The target is an ASCH domain-containing protein from an Elusimicrobiota bacterium, and the binder is a 69-residue minibinder.

Target sequence: MSASPLRPYRIGWYGDDGLGERLIQSVLSGRKTATAAPSYDPQEGAEGELLSLVDKGGKARGTLRITAVEFRPFSSFDEALAAKLGAPLADIKAMTSFANSRPIGPDEEMRVTYFELVP
Starting binder sequence: SRELNRIQERLVREVGAANDKIATENPALYARLLPKWTAAWSLLRKGDAESLRRVEEILKEIIAADEAS

Here is the predicted structure of the unmutated complex.
Amino acid sequence: MSASPLRPYRIGWYGDDGLGERLIQSVLSGRKTATAAPSYDPQEGAEGELLSLVDKGGKARGTLRITAVEFRPFSSFDEALAAKLGAPLADIKAMTSFANSRPIGPDEEMRVTYFELVP
Amino acid sequence: SRELNRIQERLVREVGAANDKIATENPALYARLLPKWTAAWSLLRKGDAESLRRVEEILKEIIAADEAS
């Protein structure tokens, strides 16, 4: 039971026991230290902010601290960034379109949010 | 179901691979196929058996168009 609810931050909100849960597990293991979404996505985080990591059902899965935010075109995503996003680049590209229910093109401005799991 | 999740995950990767390849190698074809891309990604998010069967059909059409180009 949390006595002081943090603002929710959704990762893995799509897919049930498959794609979404795998992303959550990557965060909890420390492998995934970033997330990406189109720049207009309303789910923002500020450097230093503590957020409650929530899954598709809204269940708290851990606490994140935002460490940086950057904006870059989707075409600039490379394997180094993909590693922080928690999967090979090809999978990141496919999952991004899947998560947004539309093809995400190379010129799409993406917001990349970096974080660390708080124990 | 577990089997539908596996099919969905496979198709996400396969549609994604085709999407990335064609967008990179043949932008004109990519643009012409935009209605199919849009339908495929939307149906993948629905994820039921009927939707996933339609995604498989769309993917075959995309692959055929790419091979013909």

Every structure and every effect on binding described here is inferred by computation; none has been observed in an experiment.

### Y30W

The first variant replaces Tyr30, on the binder's second helix, with Trp. In the baseline, Tyr30 makes only a slight contact with the target's Pro103, a loop residue. The swap keeps an aromatic ring but makes it larger and removes the tyrosine hydroxyl.

Predicted binding is reduced, so Tyr30 stays. Trp30 does pack more fully against Pro103 in the model, yet this added contact brings no predicted gain. The extra bulk may cost more in fit than it returns, though the contacts alone do not show where.

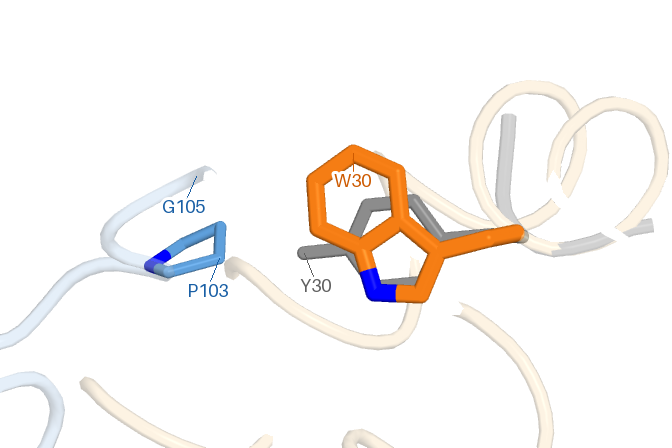
Close-up of Y30W, with the old Tyr30 in gray, the new Trp30 in orange and the target's Pro103 and Gly105 in blue. Only one of the repeated predictions is pictured each time, with dashes for its possible hydrogen bonds; the text counts only contacts that most of the models share.

### V12W

Val12 sits on the binder's first helix, where it packs against three target residues: Leu19, Ala94 and Phe98. This variant puts Trp in its place, a much larger side chain that is still mostly nonpolar.

The swap is predicted to be roughly neutral, and the baseline keeps Val12. Trp12 holds on to Ala94 and Phe98, gives up Leu19 and picks up Met95. One nonpolar neighbor is exchanged for another, which may be why the predicted effect is so small.

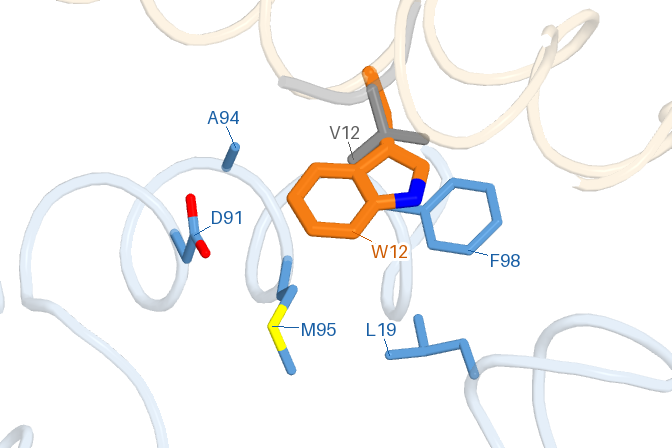
Close-up of V12W, with the target's Leu19, Asp91, Ala94, Met95 and Phe98.

### G16M

One helical turn further along the first helix is Gly16, which has no side chain and only grazes the target's Ala94. The variant introduces Met, a long, flexible, nonpolar residue.

This variant is predicted to bind far more weakly, and Gly16 is retained. The modelling no longer settles on a trustworthy arrangement of the two proteins, so no new contacts can be read for Met16. A likely reason is size: where glycine lies this near the target, a long side chain may have nowhere to go.

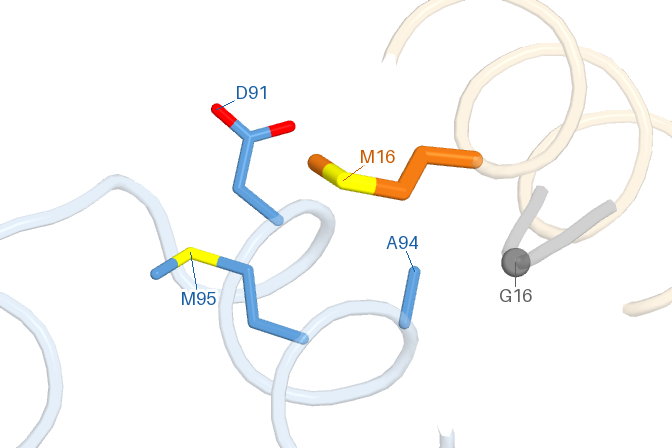
Close-up of G16M, with the target's Asp91, Ala94 and Met95.

### L44W

Leu44, on the second helix, packs against the target's Phe98. Replacing it with Trp keeps the position nonpolar while adding a large double ring.

Predicted binding is greatly reduced, and the baseline goes on with Leu44. No reliable placement of the complex emerges, so whether Trp44 would still meet Phe98 is unknown. The inference is again one of bulk: the space that suits leucine beside Phe98 may be too small for tryptophan.

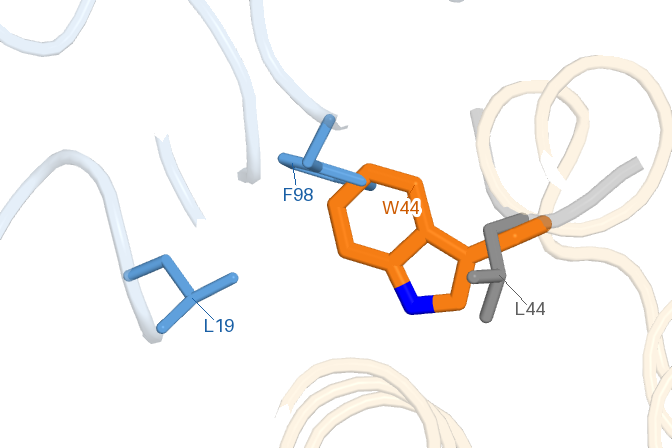
Close-up of L44W, laid onto the earlier design's pose, with the target's Leu19 and Phe98.

### R45V

Next to Leu44 is Arg45, which does several jobs at once. It packs against the target's Trp13, Phe98 and Ser101, and its side chain hydrogen-bonds to the backbone of Ala99 and to Ser101. The variant substitutes Val, which is shorter, uncharged and unable to hydrogen-bond through its side chain.

The swap is predicted to be strongly deleterious, and Arg45 remains. Val45 still packs against Phe98 and Ser101, but the contact with Trp13 and both hydrogen bonds are gone. Losing those polar interactions probably accounts for much of the predicted drop.

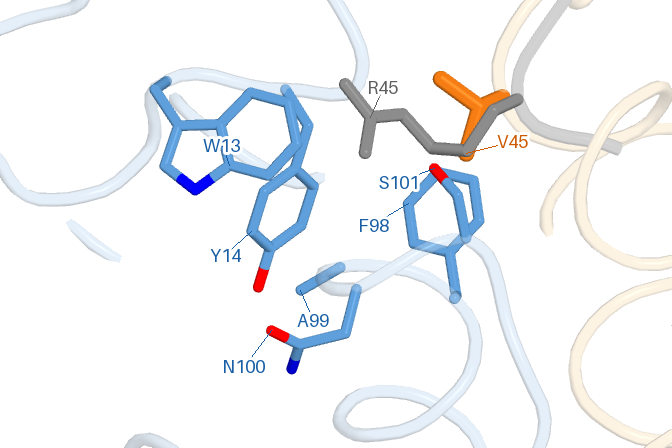
Close-up of R45V, with the target's Trp13, Tyr14, Phe98, Ala99, Asn100 and Ser101.

### L34F

Leu34 lies on the second helix, one turn from position 30, and it too only brushes the target's Pro103. Here it becomes Phe, exchanging a branched nonpolar side chain for a flat aromatic one.

This variant is predicted to bind worse than the baseline, which keeps Leu34. The new ring packs properly against Pro103, so the visible contact grows while the prediction falls. The contacts do not explain this; a poorer fit for the larger ring is possible.

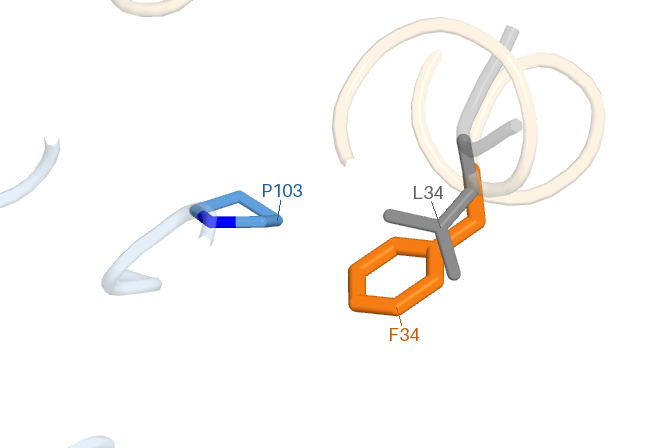
Close-up of L34F, with the target's Pro103.

### Q8Y

Gln8, on the first helix, packs against the target's Phe98. The variant replaces this flexible, polar side chain with Tyr, which is bulkier and more rigid but could in principle offer ring-to-ring contact with the phenylalanine.

Predicted binding drops sharply, and Gln8 stays in the baseline. The model gives no dependable pose, so there is no evidence that the hoped-for aromatic contact forms. A rigid ring may simply be harder to accommodate here than a flexible chain.

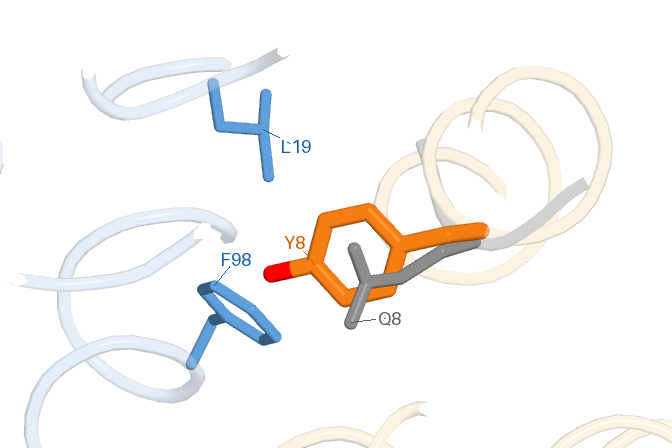
Close-up of Q8Y, laid onto the earlier design's pose, with the target's Leu19 and Phe98.

### W41L

Trp41, on the second helix, has the broadest reach of any binder residue at this interface. It packs against the target's Ala94, Ser97, Phe98, Ser101, Arg102 and Pro103. The swap to Leu keeps the position nonpolar but removes the large aromatic surface.

The variant is predicted to bind much more weakly, so Trp41 is kept. Leu41 still touches all of those residues except Ala94. Elsewhere, Val12 trades Ala94 for Met95, Gln8 loses Phe98, and Leu34 gains packing on Pro103. The smaller side chain probably covers less of this surface, even where the same neighbors remain.

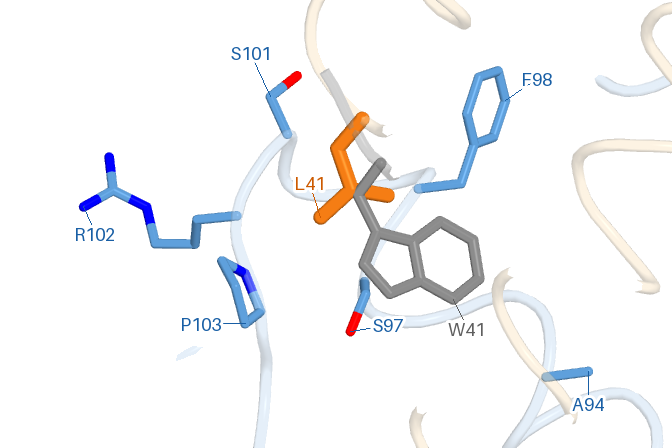
Close-up of W41L, with the target's Ala94, Ser97, Phe98, Ser101, Arg102 and Pro103.

### L44Y

This variant returns to Leu44, the residue packed on the target's Phe98, and replaces it with Tyr. Tyrosine is smaller than tryptophan but still larger than leucine, and it carries a hydroxyl.

It is predicted to be strongly deleterious, and Leu44 stays. As with Trp at this position, no trustworthy pose results and the new contacts cannot be read. Both aromatic replacements fail in the predictions, which fits the idea that this spot has little room for a ring.

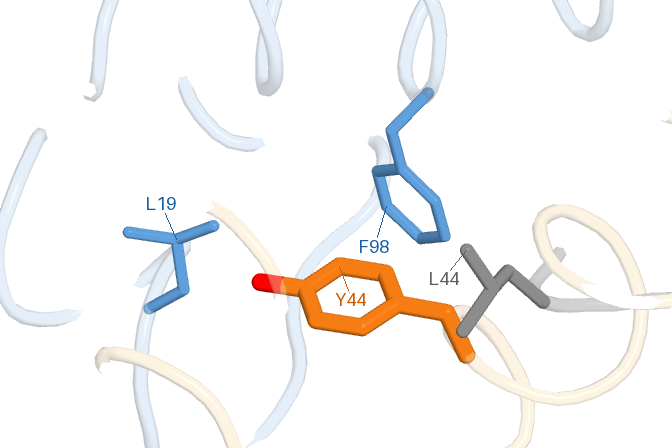
Close-up of L44Y, with the target's Leu19 and Phe98.

### W41K

At position 41, Trp now gives way to Lys. The baseline side chain spreads over the stretch from Ala94 to Pro103; lysine is long enough to reach out, but it is slim and ends in a positive charge.

Predicted binding is much reduced, and the baseline holds on to Trp41. The complex is not placed reliably, so Lys41 has no contacts to report. Lysine cannot replace the broad aromatic surface, and its charge may also sit poorly near the target's own Arg102.

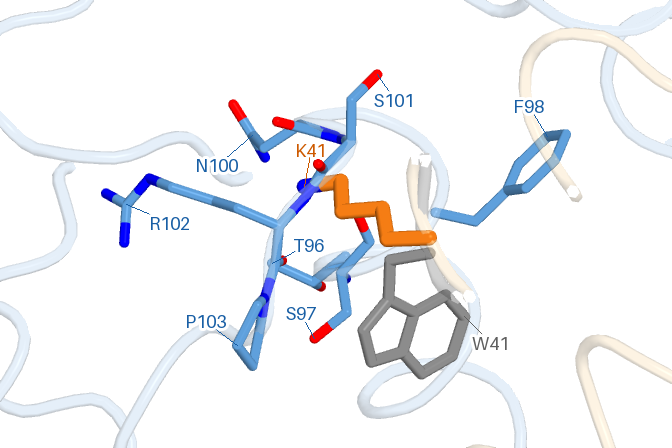
Close-up of W41K, laid onto the earlier design's pose, with the target's Thr96, Ser97, Phe98, Asn100, Ser101, Arg102 and Pro103.

### R45S

Arg45, with its packing on Trp13, Phe98 and Ser101 and its hydrogen bonds to Ser101 and the backbone of Ala99, is exchanged for Ser. Unlike valine, serine can hydrogen-bond, but it is very short and uncharged.

The swap is predicted to be deleterious, though less severely than R45V, and Arg45 remains. Ser45 keeps its packing and hydrogen bond with Ser101, while the contacts with Trp13, Phe98 and Ala99 disappear. A polar group alone is apparently not enough; serine is probably too short to do the rest of arginine's work.

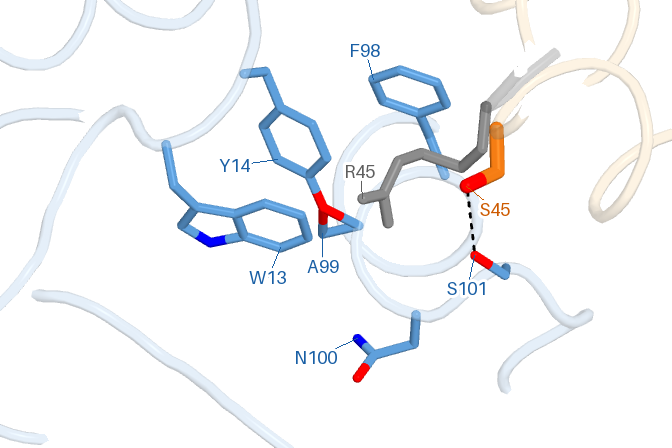
Close-up of R45S, with the target's Trp13, Tyr14, Phe98, Ala99, Asn100 and Ser101.

### Y30F + W37F

This variant makes two swaps on the second helix. Tyr30, which lightly touches the target's Pro103, loses its hydroxyl to become Phe. Trp37, which packs on the same proline, becomes the smaller Phe.

Together they are predicted to bind better, and both are carried forward in the new baseline. Phe30 still only skims Pro103, Phe37 still packs on it, and Leu34 now packs there as well. Smaller, fully nonpolar rings may let the helix sit better against the proline, but the two swaps were not tested apart, so neither can be given the credit.

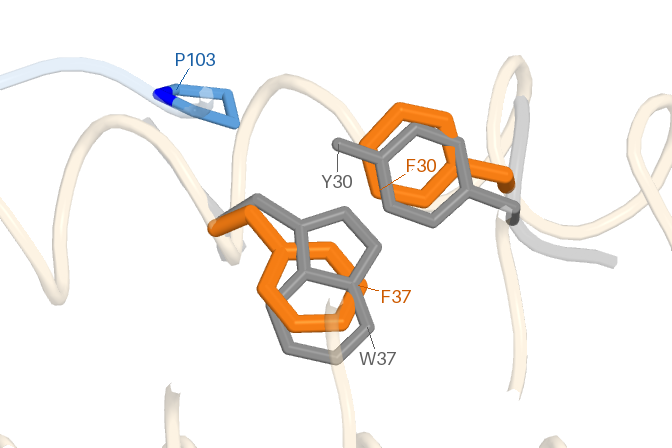
Close-up of Y30F + W37F, with the target's Pro103.

### V12Y

In the updated baseline, Val12 packs on the target's Ala94 and Phe98. The variant replaces it with Tyr, adding a ring and a hydroxyl.

Predicted binding falls steeply, and Val12 is retained. Yet Tyr12 appears to touch more of the target, packing on Leu19, Ala94, Met95 and Phe98. The contacts therefore do not explain the result. Nor does size alone, since the larger Trp was roughly neutral here in the earlier baseline.

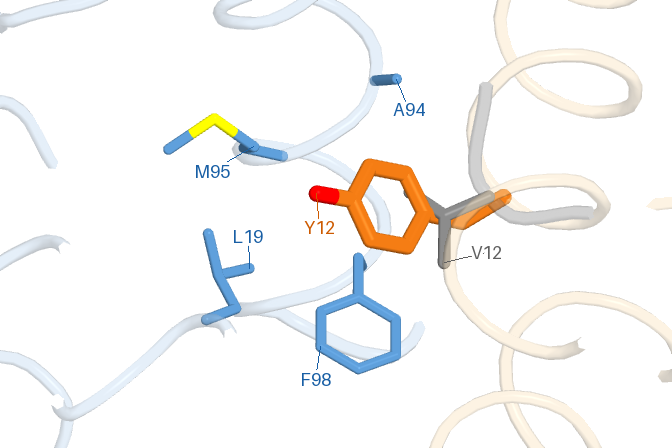
Close-up of V12Y, with the target's Leu19, Ala94, Met95 and Phe98.

### Q8R

Gln8, still packed on the target's Phe98, is replaced by Arg. The new side chain is also long and flexible, but it brings a positive charge.

The variant is predicted to bind more tightly, and Arg8 joins the baseline. It packs on Phe98 just as glutamine did. Nearby, the binder's Asn5 now packs on the target's Asp17, while the binder's Glu9 comes close to that same aspartate, a pairing of like charges. These contacts do not clearly account for the gain, and no salt bridge from Arg8 is seen.

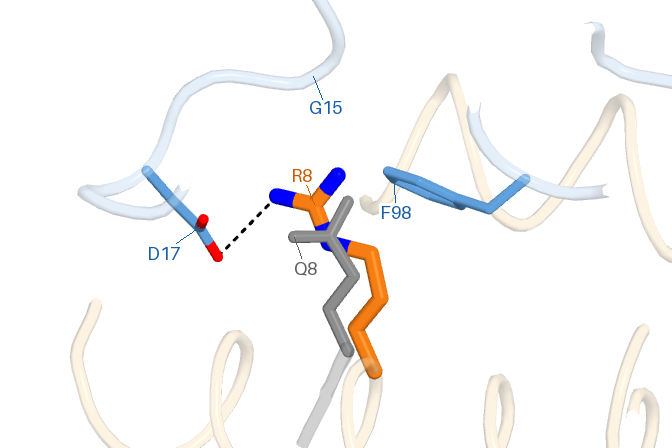
Close-up of Q8R, with the target's Gly15, Asp17 and Phe98.

### T38V

Thr38, on the second helix, lightly touches the target's Ser101 and Pro103. Val has nearly the same size and shape, but a methyl group takes the place of the hydroxyl.

Predicted binding is reduced, and Thr38 stays. Val38 packs more firmly on Pro103, and the like-charge approach of Glu9 to Asp17 is no longer present. Neither change looks harmful, so the contacts leave the result unexplained; loss of the polar hydroxyl is one possibility.

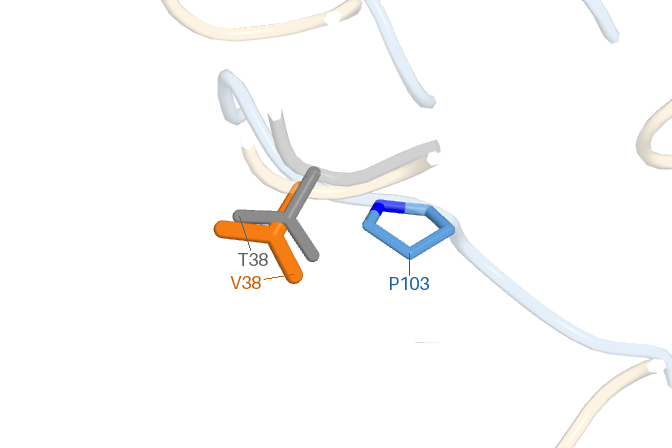
Close-up of T38V, with the target's Pro103.

### N19Q

Asn19, on the first helix, packs on the target's Pro103, and its side chain hydrogen-bonds to the backbone of Ile104. Gln carries the same amide group on a longer side chain.

The swap is predicted to be beneficial, and Gln19 enters the baseline. It keeps both earlier interactions and adds a hydrogen bond to the target's Ser97, while Phe30 gains packing on Gly105. The extra length probably lets the amide reach Ser97 without giving up Ile104.

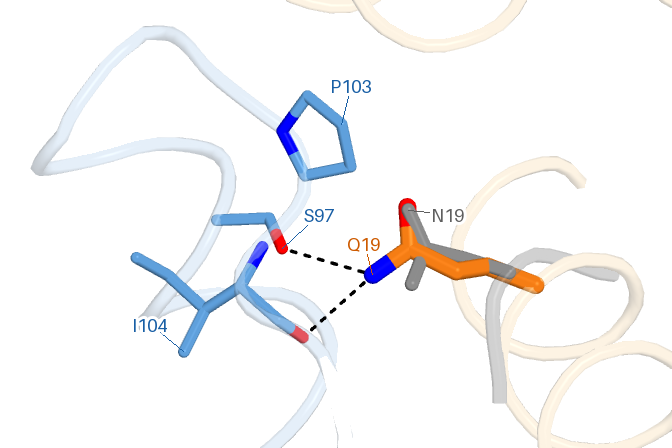
Close-up of N19Q, with the target's Ser97, Pro103 and Ile104.

### R45H

In the current baseline, Arg45 packs on the target's Tyr14, Phe98 and Ser101. Its side chain hydrogen-bonds to Ser101 and to the backbone of Phe98 and Ala99. His can also hydrogen-bond, but it is shorter and more rigid.

This variant is predicted to bind far worse, so Arg45 is kept. No dependable pose is found, and histidine's contacts remain unknown. Like valine and serine before it, histidine lacks arginine's reach, which is the likeliest common reason.

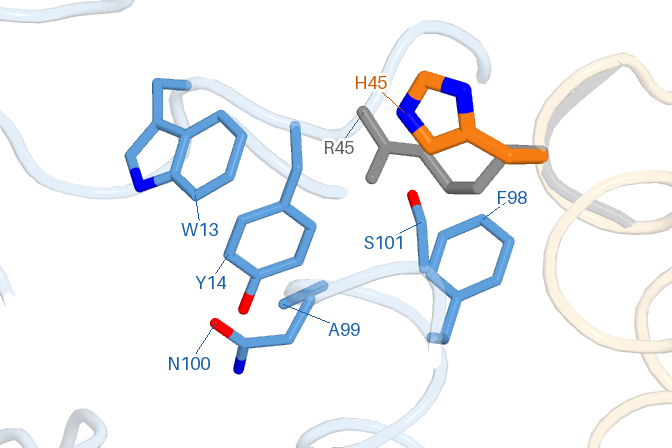
Close-up of R45H, laid onto the earlier design's pose, with the target's Trp13, Tyr14, Phe98, Ala99, Asn100 and Ser101.

### The best design and what this target wants

The best design is the starting binder with Y30F + W37F + Q8R + N19Q, and it is predicted to bind far better than the start.

Final binder sequence: SRELNRIRERLVREVGAAQDKIATENPALFARLLPKFTAAWSLLRKGDAESLRRVEEILKEIIAADEAS

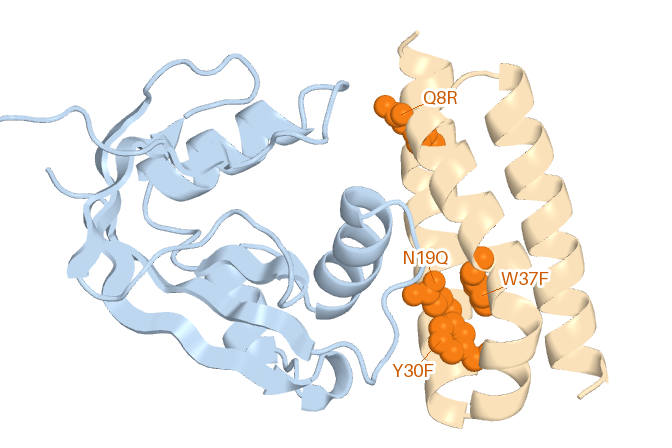
The whole final complex, with the target in pale blue, the binder in pale orange and the side chains that differ from the start as orange spheres.

The predictions favor a binder whose second helix covers the target's Phe98 and the loop from Ser101 to Pro103. Position 41 wants the broad aromatic surface of Trp; neither a smaller nonpolar residue nor a charged one replaces it. Position 45 wants Arg, which combines packing with several hydrogen bonds. Position 44 favors Leu over larger rings.

Around Pro103, the favored set is Phe30, Leu34, Phe37 and Thr38. The case for the two phenylalanines rests on a joint test, although Trp at position 30 alone was unfavorable.

On the first helix, position 19 favors a long amide that can reach both Ser97 and the backbone of Ile104. Position 8 favors a long, flexible side chain, with Arg ahead of Gln and Tyr far behind. Gly16 is best left without a side chain as large as Met. Val12 is a sound choice, but its neighbors' tolerance is hard to read, since Trp was neutral and Tyr strongly unfavorable.

The final model also shows salt bridges from the binder's Glu9, Arg13 and Asp20 to the target's Arg22, Asp91 and Lys93. They match opposite charges and are sensible to keep, though no swap tested them.

The main thing to avoid is adding bulk merely to gain contact. Y30W, L34F, T38V and V12Y all packed on more of the target, or packed more firmly, and all were predicted to bind worse. The predictions favor side chains that fit the space and keep their polar partners over those that simply touch more.